Client: The target is probable small nuclear ribonucleoprotein G: MSKAHPPEVKKYMDKRMMLKLNGGRAVTGILRGFDPFMNVVLDDTVEECKDNTKNNIGMVVIRGNSIVMVEALDRV

My starting antibody Fv is: VH: EVQLVQSGAEVKKPGASVKVSCKASGYTFIKYNIHWVRQAPGQGLEWIGGIGPAQGLAIYRRKFQGRVTMTADTSTSTVYMELSSLRSEDTAVYYCARFGDYYLDYWGQGTLVTVSS VL: DVQVTQSPSSLSASVGDRVTITCRSSQSVKSLFYKNPLSWYLHKPGKAPQLLIYEASNRASGVPDRFSGSGSGTDFTLTISSLQPEDFATYYCMQVSGDSATFGQGTKVEIK

Backbone model:
């Protein structure tokens, strides 16, 4: 089947995922929550800066409007 | 000014699929999610789901999972909702609406989908 | 699932009347993103719904001062302080809870 369906947010619950954000930033973390408007909560979050340094930033809220791309790091 | 313009009315038979479009203008398309809401005759408003055009993620009300697919085409600033395996109870006016930070702030004009034998 | 019930389902009123509509949820709504994820909409036949109130108490742009919202937790109220001819419509609340949004069943405000 050549049709691609956009991924459903709830399939990523409790899975590690990478988000590319506005401004070229990326974060990885475990999805712990979301709402119908695509805002998400990540746990055990690591931010990857442009200089390849990695910062542990804990539990964070990411506004849906800031997310450019999503990639699952765990099997869904 | 923000506008959401939907495709025209559709008449379908049970078991068919329908794809409704929602073309956005007057704002930065990828910065806002688009949600779909329907109203069956004599009934209230019912939320169906939504899509984030920037990230391509969708969320669907459990009732519609498996039958609904939402997609976005950023090159035309258009969102689509496809509902399959139509039944007579899917007869409704379908609205797209923009999520403006907190709630659904701008709405399309509505698209009547009639499912009849 | 969270259930959202509006009261009354319909009412008759005259121009100039004060109208109060309530919206109750079966559970206190919880959101990591919004304090009061409840909004109110006006809907007339043949027209698109219109946002009136967001976050329980904030009027949307262009909405007249006669509309006000209040409440928190499970109980929310929309008040129209002096009903105008253009206010005869059906009103809906919408709550966001978890991974879903739920509209109340609607309150039809009719001319007496």
């Amino acid at each position: 089947m050549s049709k691609a369906h956009p991924p459903e947010v709830k399939k990523y619950m409790d899975k590690r995922m990478m988000l590319k954000l506005n401004g070229g930033r990326a974060v990885t973390g475990i999805l712990r929550g979301f709402d119908p408007f695509m805002n998400v909560v990540l746990d055990d979050t690591v931010e990857e800066c442009k200089d390849n340094t990695k910062n542990n930033i804990g539990m964070v809220v990411i506004r849906g409007n800031s997310i450019v791309m999503v990639e699952a790091l765990d099997r869904v | 000014e923000v506008q959401l313009v939907q495709s025209g009315a559709e008449v379908k038979k049970p078991g068919a699929s329908v794809k409704v479009s929602c073309k956005a203008s007057g704002y930065t398309f990828i910065k806002y999610n688009i949600h779909w809401v329907r109203q069956a005759p004599g009934q209230g408003l019912e939320w169906i789901g939504g899509i984030g055009p920037a990230q391509g993620l969708a969320i669907y009300r459990r009732k519609f999972q498996g039958r609904v697919t939402m997609t976005a085409d950023t090159s035309t600033s258009t969102v689509y909702m496809e509902l399959s395996s139509l039944r007579s109870e899917d007869t409704a006016v379908y609205y797209c609406a923009r999520f403006g930070d907190y709630y659904l702030d701008y709405w399309g004009q509505g698209t009547l989908v009639t499912v009849s034998s | 699932d969270v259930q959202v019930t509006q009261s009354p389902s319909s009412l008759s009123a005259s121009v100039g009347d004060r109208v109060t509509i309530t919206c109750r949820s079966s559970q206190s709504v919880k959101s990591l993103f919004y304090k009061n994820p409840l909004s109110w909409y006006l809907h007339k036949p043949g027209k698109a719904p219109q946002l009136l109130i967001y976050e329980a108490s904030n009027r949307a742009s262009g909405v007249p001062d006669r509309f006000s919202g209040s409440g928190s937790g499970t109980d929310f109220t929309l008040t129209i302080s002096s009903l105008q001819p253009e206010d005869f419509a059906t009103y809906y609340c919408m709550q966001v809870s978890g991974d879903s949004a739920t509209f109340g069943q609607g309150t039809k405000v009719e001319i007496k």

What does the site look like?

Consultant: Every structure and binding outcome here is computed, not measured. H: and L: mark the antibody's heavy and light chains, each numbered sequentially; target residues have no prefix.

The site centers on a hydrophobic stretch, Pro36, Phe37 and Met38. CDR-H2 pairs its backbone with Pro7 and Val9, while CDR-L1 covers the surface around Phe34 and Asn39.

Client: What happens with H:Leu57Ile and H:Asp101Asn together?

Consultant: H:Leu57 rests against Pro7, Val9, Tyr12 and Val70, while H:Asp101 grazes Arg63 and Asn65. The pair is predicted to weaken binding, so the starting design remains the parent, the best so far. No reliable pose emerges. Altered branching or the lost negative charge could be responsible.

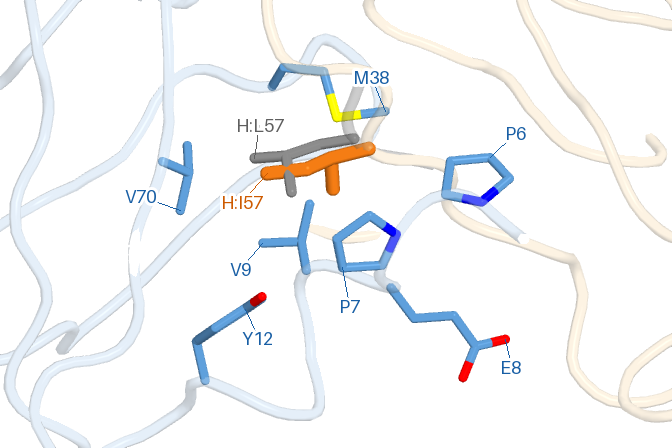
H:Leu57Ile overlaid on the parent's pose near Pro7, Val9 and Tyr12, with the old side chain gray, the new one orange and target residues blue. In every panel, a dashed line is a polar contact in that particular model; the text goes by what most predictions agree on, which may be fewer bonds.

Client: And H:Ala58Ile with L:Val96Trp and L:Asp99Trp?

Consultant: H:Ala58 makes the backbone hydrogen bonds to Pro7 and Val9. L:Val96 touches Pro36 and Phe37, and L:Asp99 touches Phe34. Predicted affinity decreases, and the mutant cannot be placed with confidence. Three larger side chains may crowd the interface.

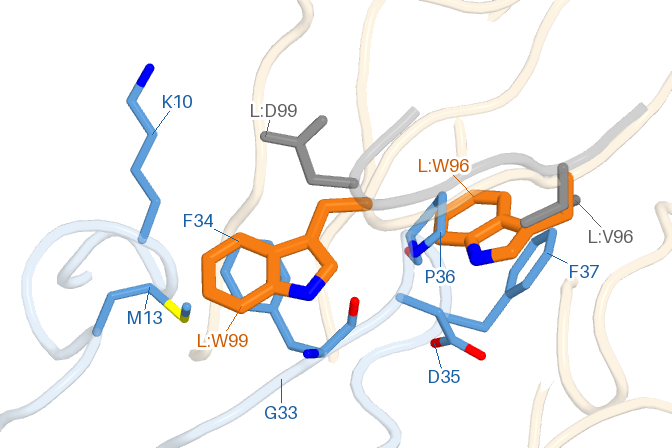
L:Val96Trp and L:Asp99Trp overlaid on the parent's pose near Phe34, Pro36 and Phe37.

Client: What about H:Lys31Thr?

Consultant: This CDR-H1 lysine only brushes Asn65. Predicted affinity is about the same, and the parent stays. Threonine skims Asn22 and Asn65, the H:Gly100 backbone gains a hydrogen bond to Asn65, and H:His35 loses its packing against Pro36. The position seems peripheral.

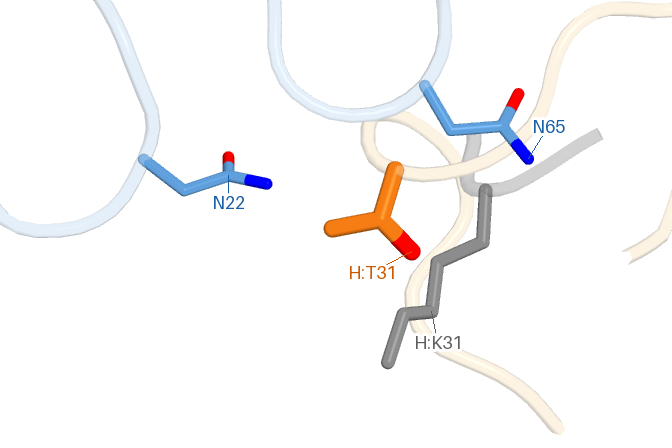
H:Lys31Thr with Asn22 and Asn65.

Client: How do H:Gly52Asn, H:Ala58Thr and L:Gly98Leu fare together?

Consultant: H:Gly52 lightly touches Met38, H:Ala58 pairs with the target backbone, and L:Gly98 grazes Phe34, Asp35 and Pro36. The combination is computed to be unfavorable, with no dependable pose. The glycines may provide room or flexibility, but no single change can be blamed.

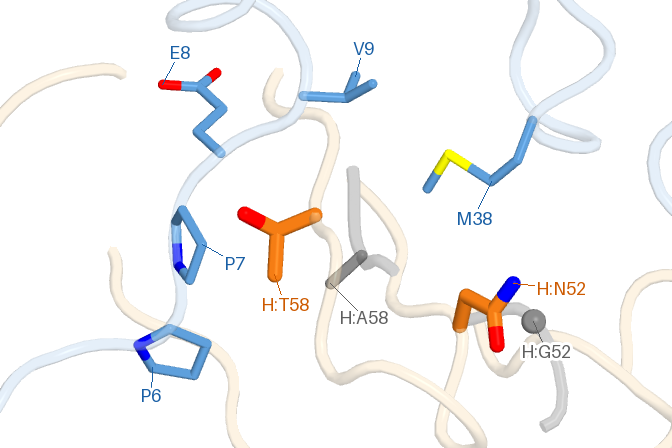
H:Ala58Thr and H:Gly52Asn with Pro7, Val9 and Met38.

Client: What does H:Asn33Val do?

Consultant: This CDR-H1 asparagine hydrogen-bonds to the Phe37 backbone and leans on Met38. The change is predicted to strengthen binding, and the mutant becomes the parent. Valine gives up the hydrogen bond but keeps Met38. H:Gln55 gains contact with Met38 and a hydrogen bond to the Gly64 backbone, while H:Leu57 loses Val70. A compact nonpolar group probably suits this hydrophobic patch better than an amide, which is costly to take out of water.

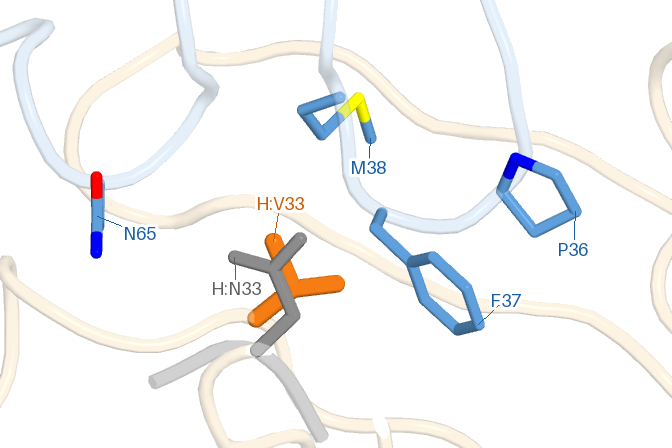
H:Asn33Val with Pro36, Phe37 and Met38.

Client: And H:Val33Trp?

Consultant: The valine sits against Met38. Predicted affinity decreases sharply, and no trustworthy pose remains. Tryptophan is also hydrophobic, so its bulk is the likely problem.

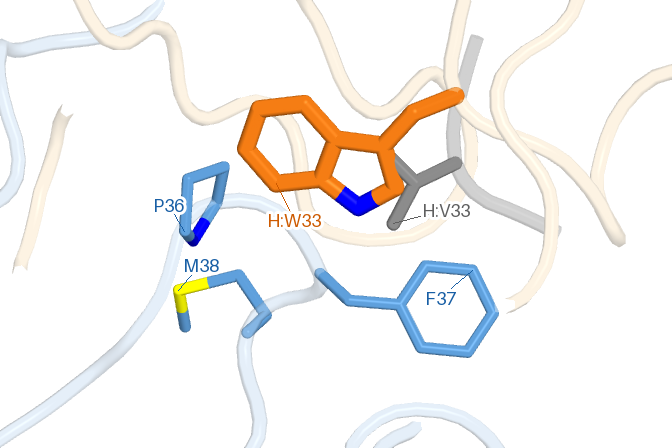
H:Val33Trp with Pro36, Phe37 and Met38.

Client: How about H:Ala54Glu?

Consultant: This CDR-H2 alanine lies against Val68. The change is computed to be strongly unfavorable. There is no reliable pose to inspect, but a long, charged side chain plausibly fits poorly at a close nonpolar contact.

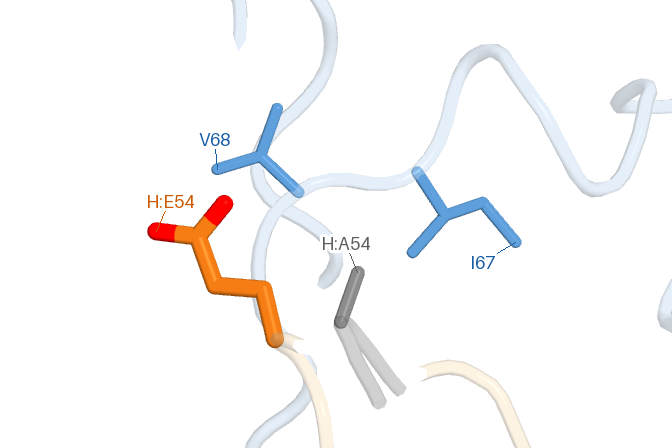
H:Ala54Glu with Ile67 and Val68.

Client: What of H:Gly50Phe, H:Ala58Tyr and L:Phe33Gln?

Consultant: H:Gly50 grazes Met38, and H:Ala58 pairs with Pro7 and Val9. L:Phe33 covers Phe34, Asp35, Asn39, Val40, Val41 and Val61, and its backbone hydrogen-bonds to Arg63. The set is predicted to weaken binding greatly and yields no convincing pose. The two new rings may clash, or the lost light-chain packing may matter.

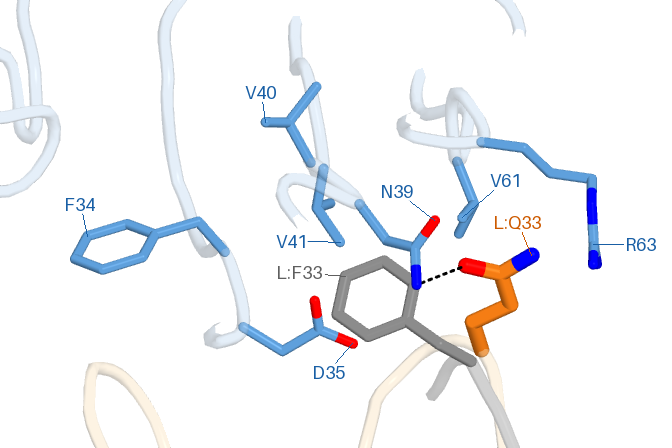
L:Phe33Gln with Phe34, Asn39, Val41 and Val61.

Client: And L:Phe33Leu with L:Ala101Val?

Consultant: L:Phe33 has that same broad footprint, while L:Ala101 in CDR-L3 hardly reaches Pro36. Predicted affinity increases, and both changes carry forward. Leucine touches just Asn39 and Arg63, and valine now packs against Pro36, as does H:Phe99. H:Asp101 gains a salt bridge with Arg63, and H:Tyr102 a hydrogen bond to Asp35. L:Tyr34 loses its bond to Asn39, and L:Val96 its contact with Phe37. Better coverage of Pro36 and closer CDR-H3 contacts may outweigh the losses, though neither change is isolated.

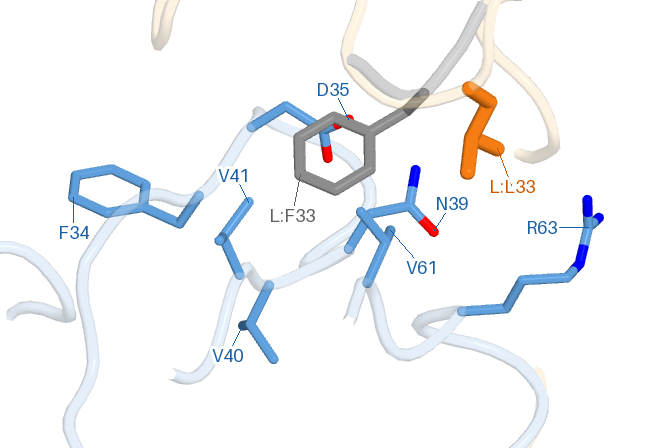
L:Phe33Leu with Phe34, Asn39, Val61 and Arg63.

Client: What happens with L:Leu33Asn?

Consultant: The leucine rests on Asn39 and Arg63. The change is computed to be unfavorable, so leucine stays. Asparagine only brushes Arg63, suggesting that its amide offers nothing to replace the lost packing.

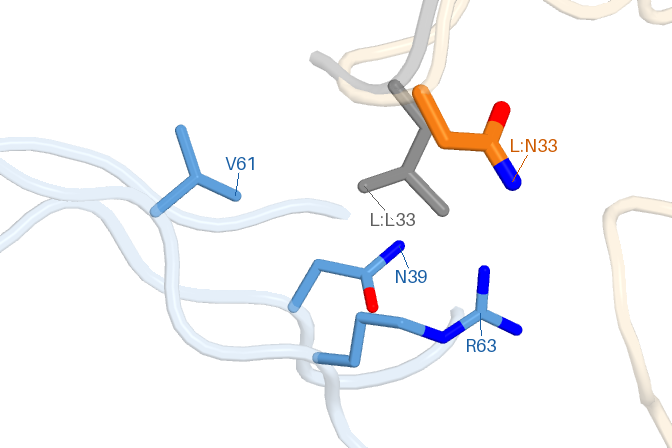
L:Leu33Asn with Asn39, Val61 and Arg63.

Client: And H:Leu57Asp?

Consultant: This leucine nestles among Pro7, Val9 and Tyr12. Predicted affinity decreases steeply, leaving no credible pose. Aspartate probably forfeits hydrophobic packing and brings a charge into nonpolar surroundings.

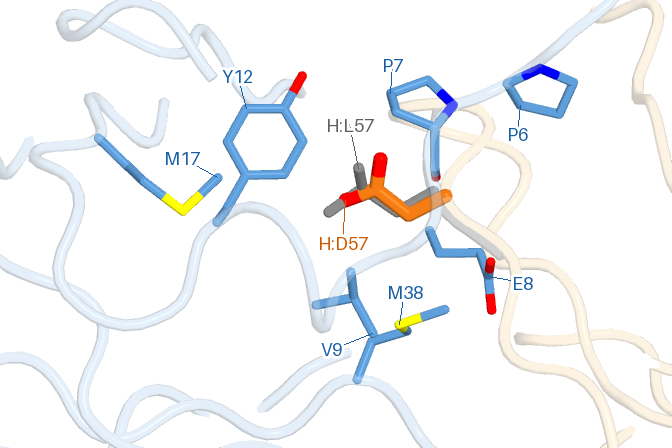
H:Leu57Asp overlaid on the parent's pose near Pro7, Val9 and Tyr12.

Client: How do H:Ile59Asn, H:Phe99Val and L:Leu33Thr fare?

Consultant: H:Ile59 contacts Val9, Phe34, Pro36 and Met38. H:Phe99 contacts Pro36 and Phe37, and L:Leu33 contacts Asn39 and Arg63. The trio is computed to be favorable and gives the new parent. Asparagine only skims Phe34 and Pro36, valine keeps Phe37, and threonine grazes Asn39 and Val61. Meanwhile H:His35 and H:Tyr102 gain packing against Phe37, which H:Val33 loses, and H:Trp47 meets Pro36. Smaller side chains may let their neighbors settle closer, but the credit belongs to the set.

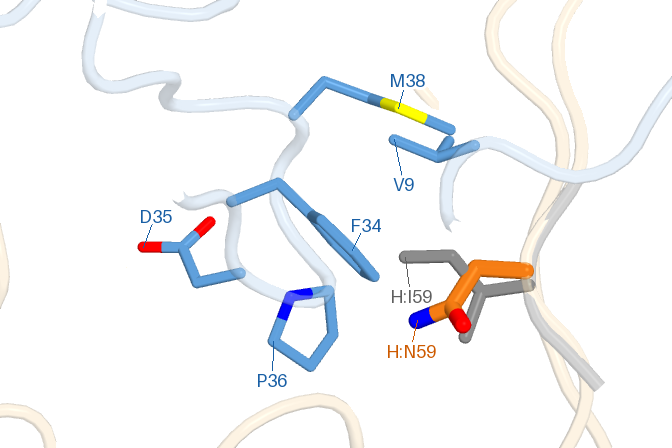
H:Ile59Asn with Val9, Phe34, Pro36 and Met38.

Client: What about H:Gly52Pro?

Consultant: The glycine has only a glancing contact with Met38. The change is predicted to weaken binding greatly. Proline does press on Met38, and L:Thr33 reaches Arg63, but H:Ala54 loses Val68 and H:Gln55 loses its bond to Gly64. The rigid ring probably distorts CDR-H2.

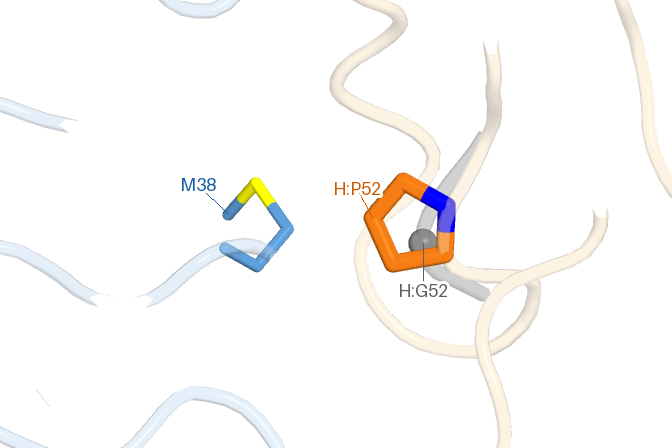
H:Gly52Pro with Met38.

Client: And H:Ala54Ile?

Consultant: The alanine still lies against Val68. Predicted affinity decreases sharply. Isoleucine keeps that contact, but H:Gln55 loses both its Gly64 hydrogen bond and its packing against Ile67. Taken with the glutamate result, this suggests a limit on size, whatever the polarity.

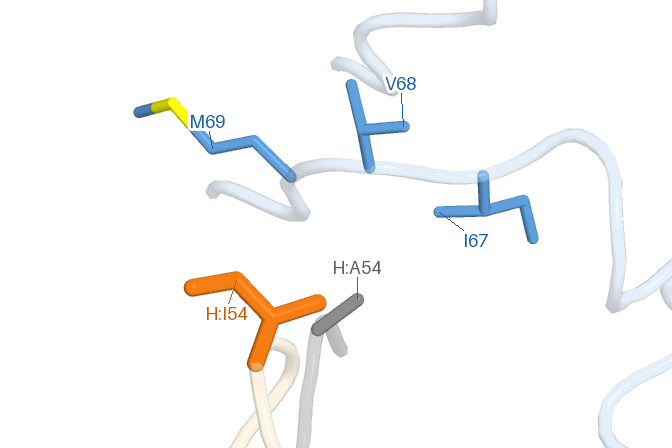
H:Ala54Ile with Ile67, Val68 and Met69.

Client: What does H:Val99Gly do?

Consultant: This CDR-H3 valine touches Phe37. The change is predicted to strengthen binding and is kept. Glycine scarcely reaches Phe37, but H:Val33 and H:Leu104 now pack against it. H:His35 loses its hydrogen bond to the Pro36 backbone, and L:Val101 loses Phe37. Removing the side chain probably makes room for the target's ring, which fits the earlier mutant containing H:Phe99Val.

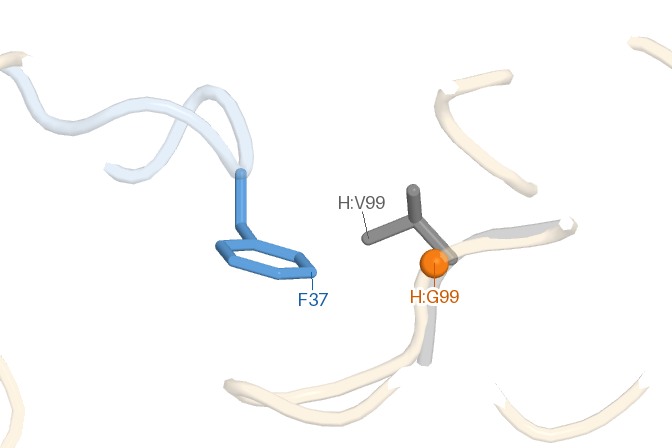
H:Val99Gly with Phe37.

Client: And L:Thr33Ile?

Consultant: In this parent, threonine rests on Asn39 and Arg63. Predicted affinity is essentially unchanged, so threonine stays. Isoleucine retains only Asn39, and H:Tyr102 loses its hydrogen bond to that residue. These contacts do not explain the tie, though both side chains branch near the backbone and may fit similarly.

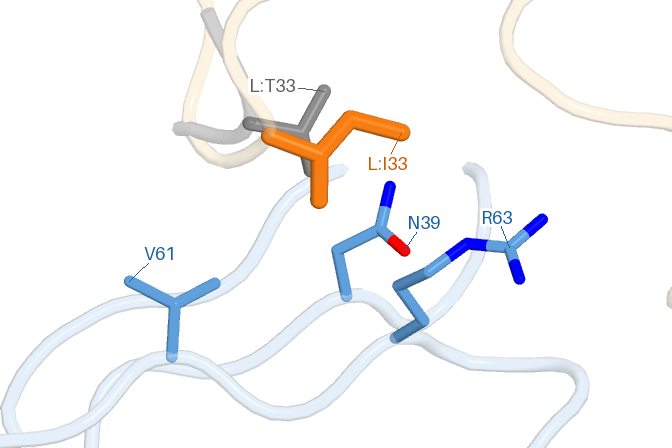
L:Thr33Ile with Asn39, Val61 and Arg63.

Client: Which design ranks best overall?

Consultant: The one carrying H:Asn33Val, H:Ile59Asn, H:Phe99Gly, L:Phe33Thr and L:Ala101Val. It is computed to be far more favorable than the start, with a confidently modelled interface.

Its sequence is: VH: EVQLVQSGAEVKKPGASVKVSCKASGYTFIKYVIHWVRQAPGQGLEWIGGIGPAQGLANYRRKFQGRVTMTADTSTSTVYMELSSLRSEDTAVYYCARGGDYYLDYWGQGTLVTVSS VL: DVQVTQSPSSLSASVGDRVTITCRSSQSVKSLTYKNPLSWYLHKPGKAPQLLIYEASNRASGVPDRFSGSGSGTDFTLTISSLQPEDFATYYCMQVSGDSVTFGQGTKVEIK

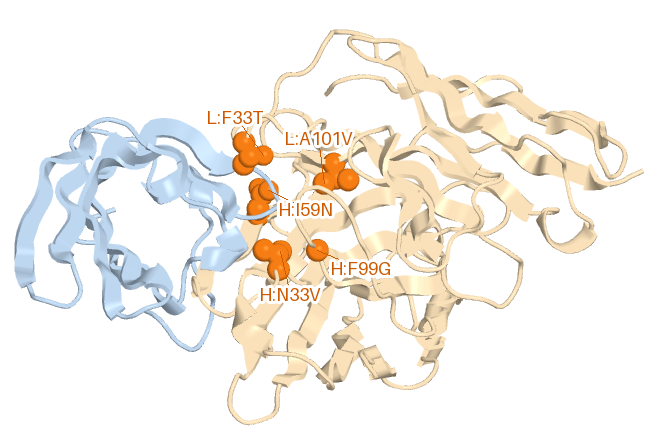
The whole final complex, with the target pale blue, the binder pale orange and side chains that differ from the start as orange spheres.

Client: So what does this target want from a binder?

Consultant: The predictions favor a roomy, largely hydrophobic cradle for Pro36, Phe37 and Met38. Compact H:Val33 and minimal H:Gly99 each have support from a single change. H:His35, H:Trp47, H:Tyr102, H:Leu104, L:Val96 and L:Val101 complete the lining.

In CDR-H2 they favor flexible H:Gly52, small H:Ala54 against Val68, and nonpolar H:Leu57 among Pro7, Val9 and Tyr12. The best model also has polar anchors: the H:Ala58 backbone with Pro7 and Val9, H:Gln55 with Gly64, H:Asp101 with Arg63, and H:Tyr102 with Asp35 and Asn39. L:33 appears to need no aromatic ring, and threonine and isoleucine serve about equally.

The predictions argue against tryptophan at H:33, proline at H:52, larger residues at H:54, aspartate at H:57 and asparagine at L:33. Every mutant that enlarges H:Ala58 also ranks lower, though always alongside other changes. Overall, they favor side chains that leave room for their neighbors to reach the target.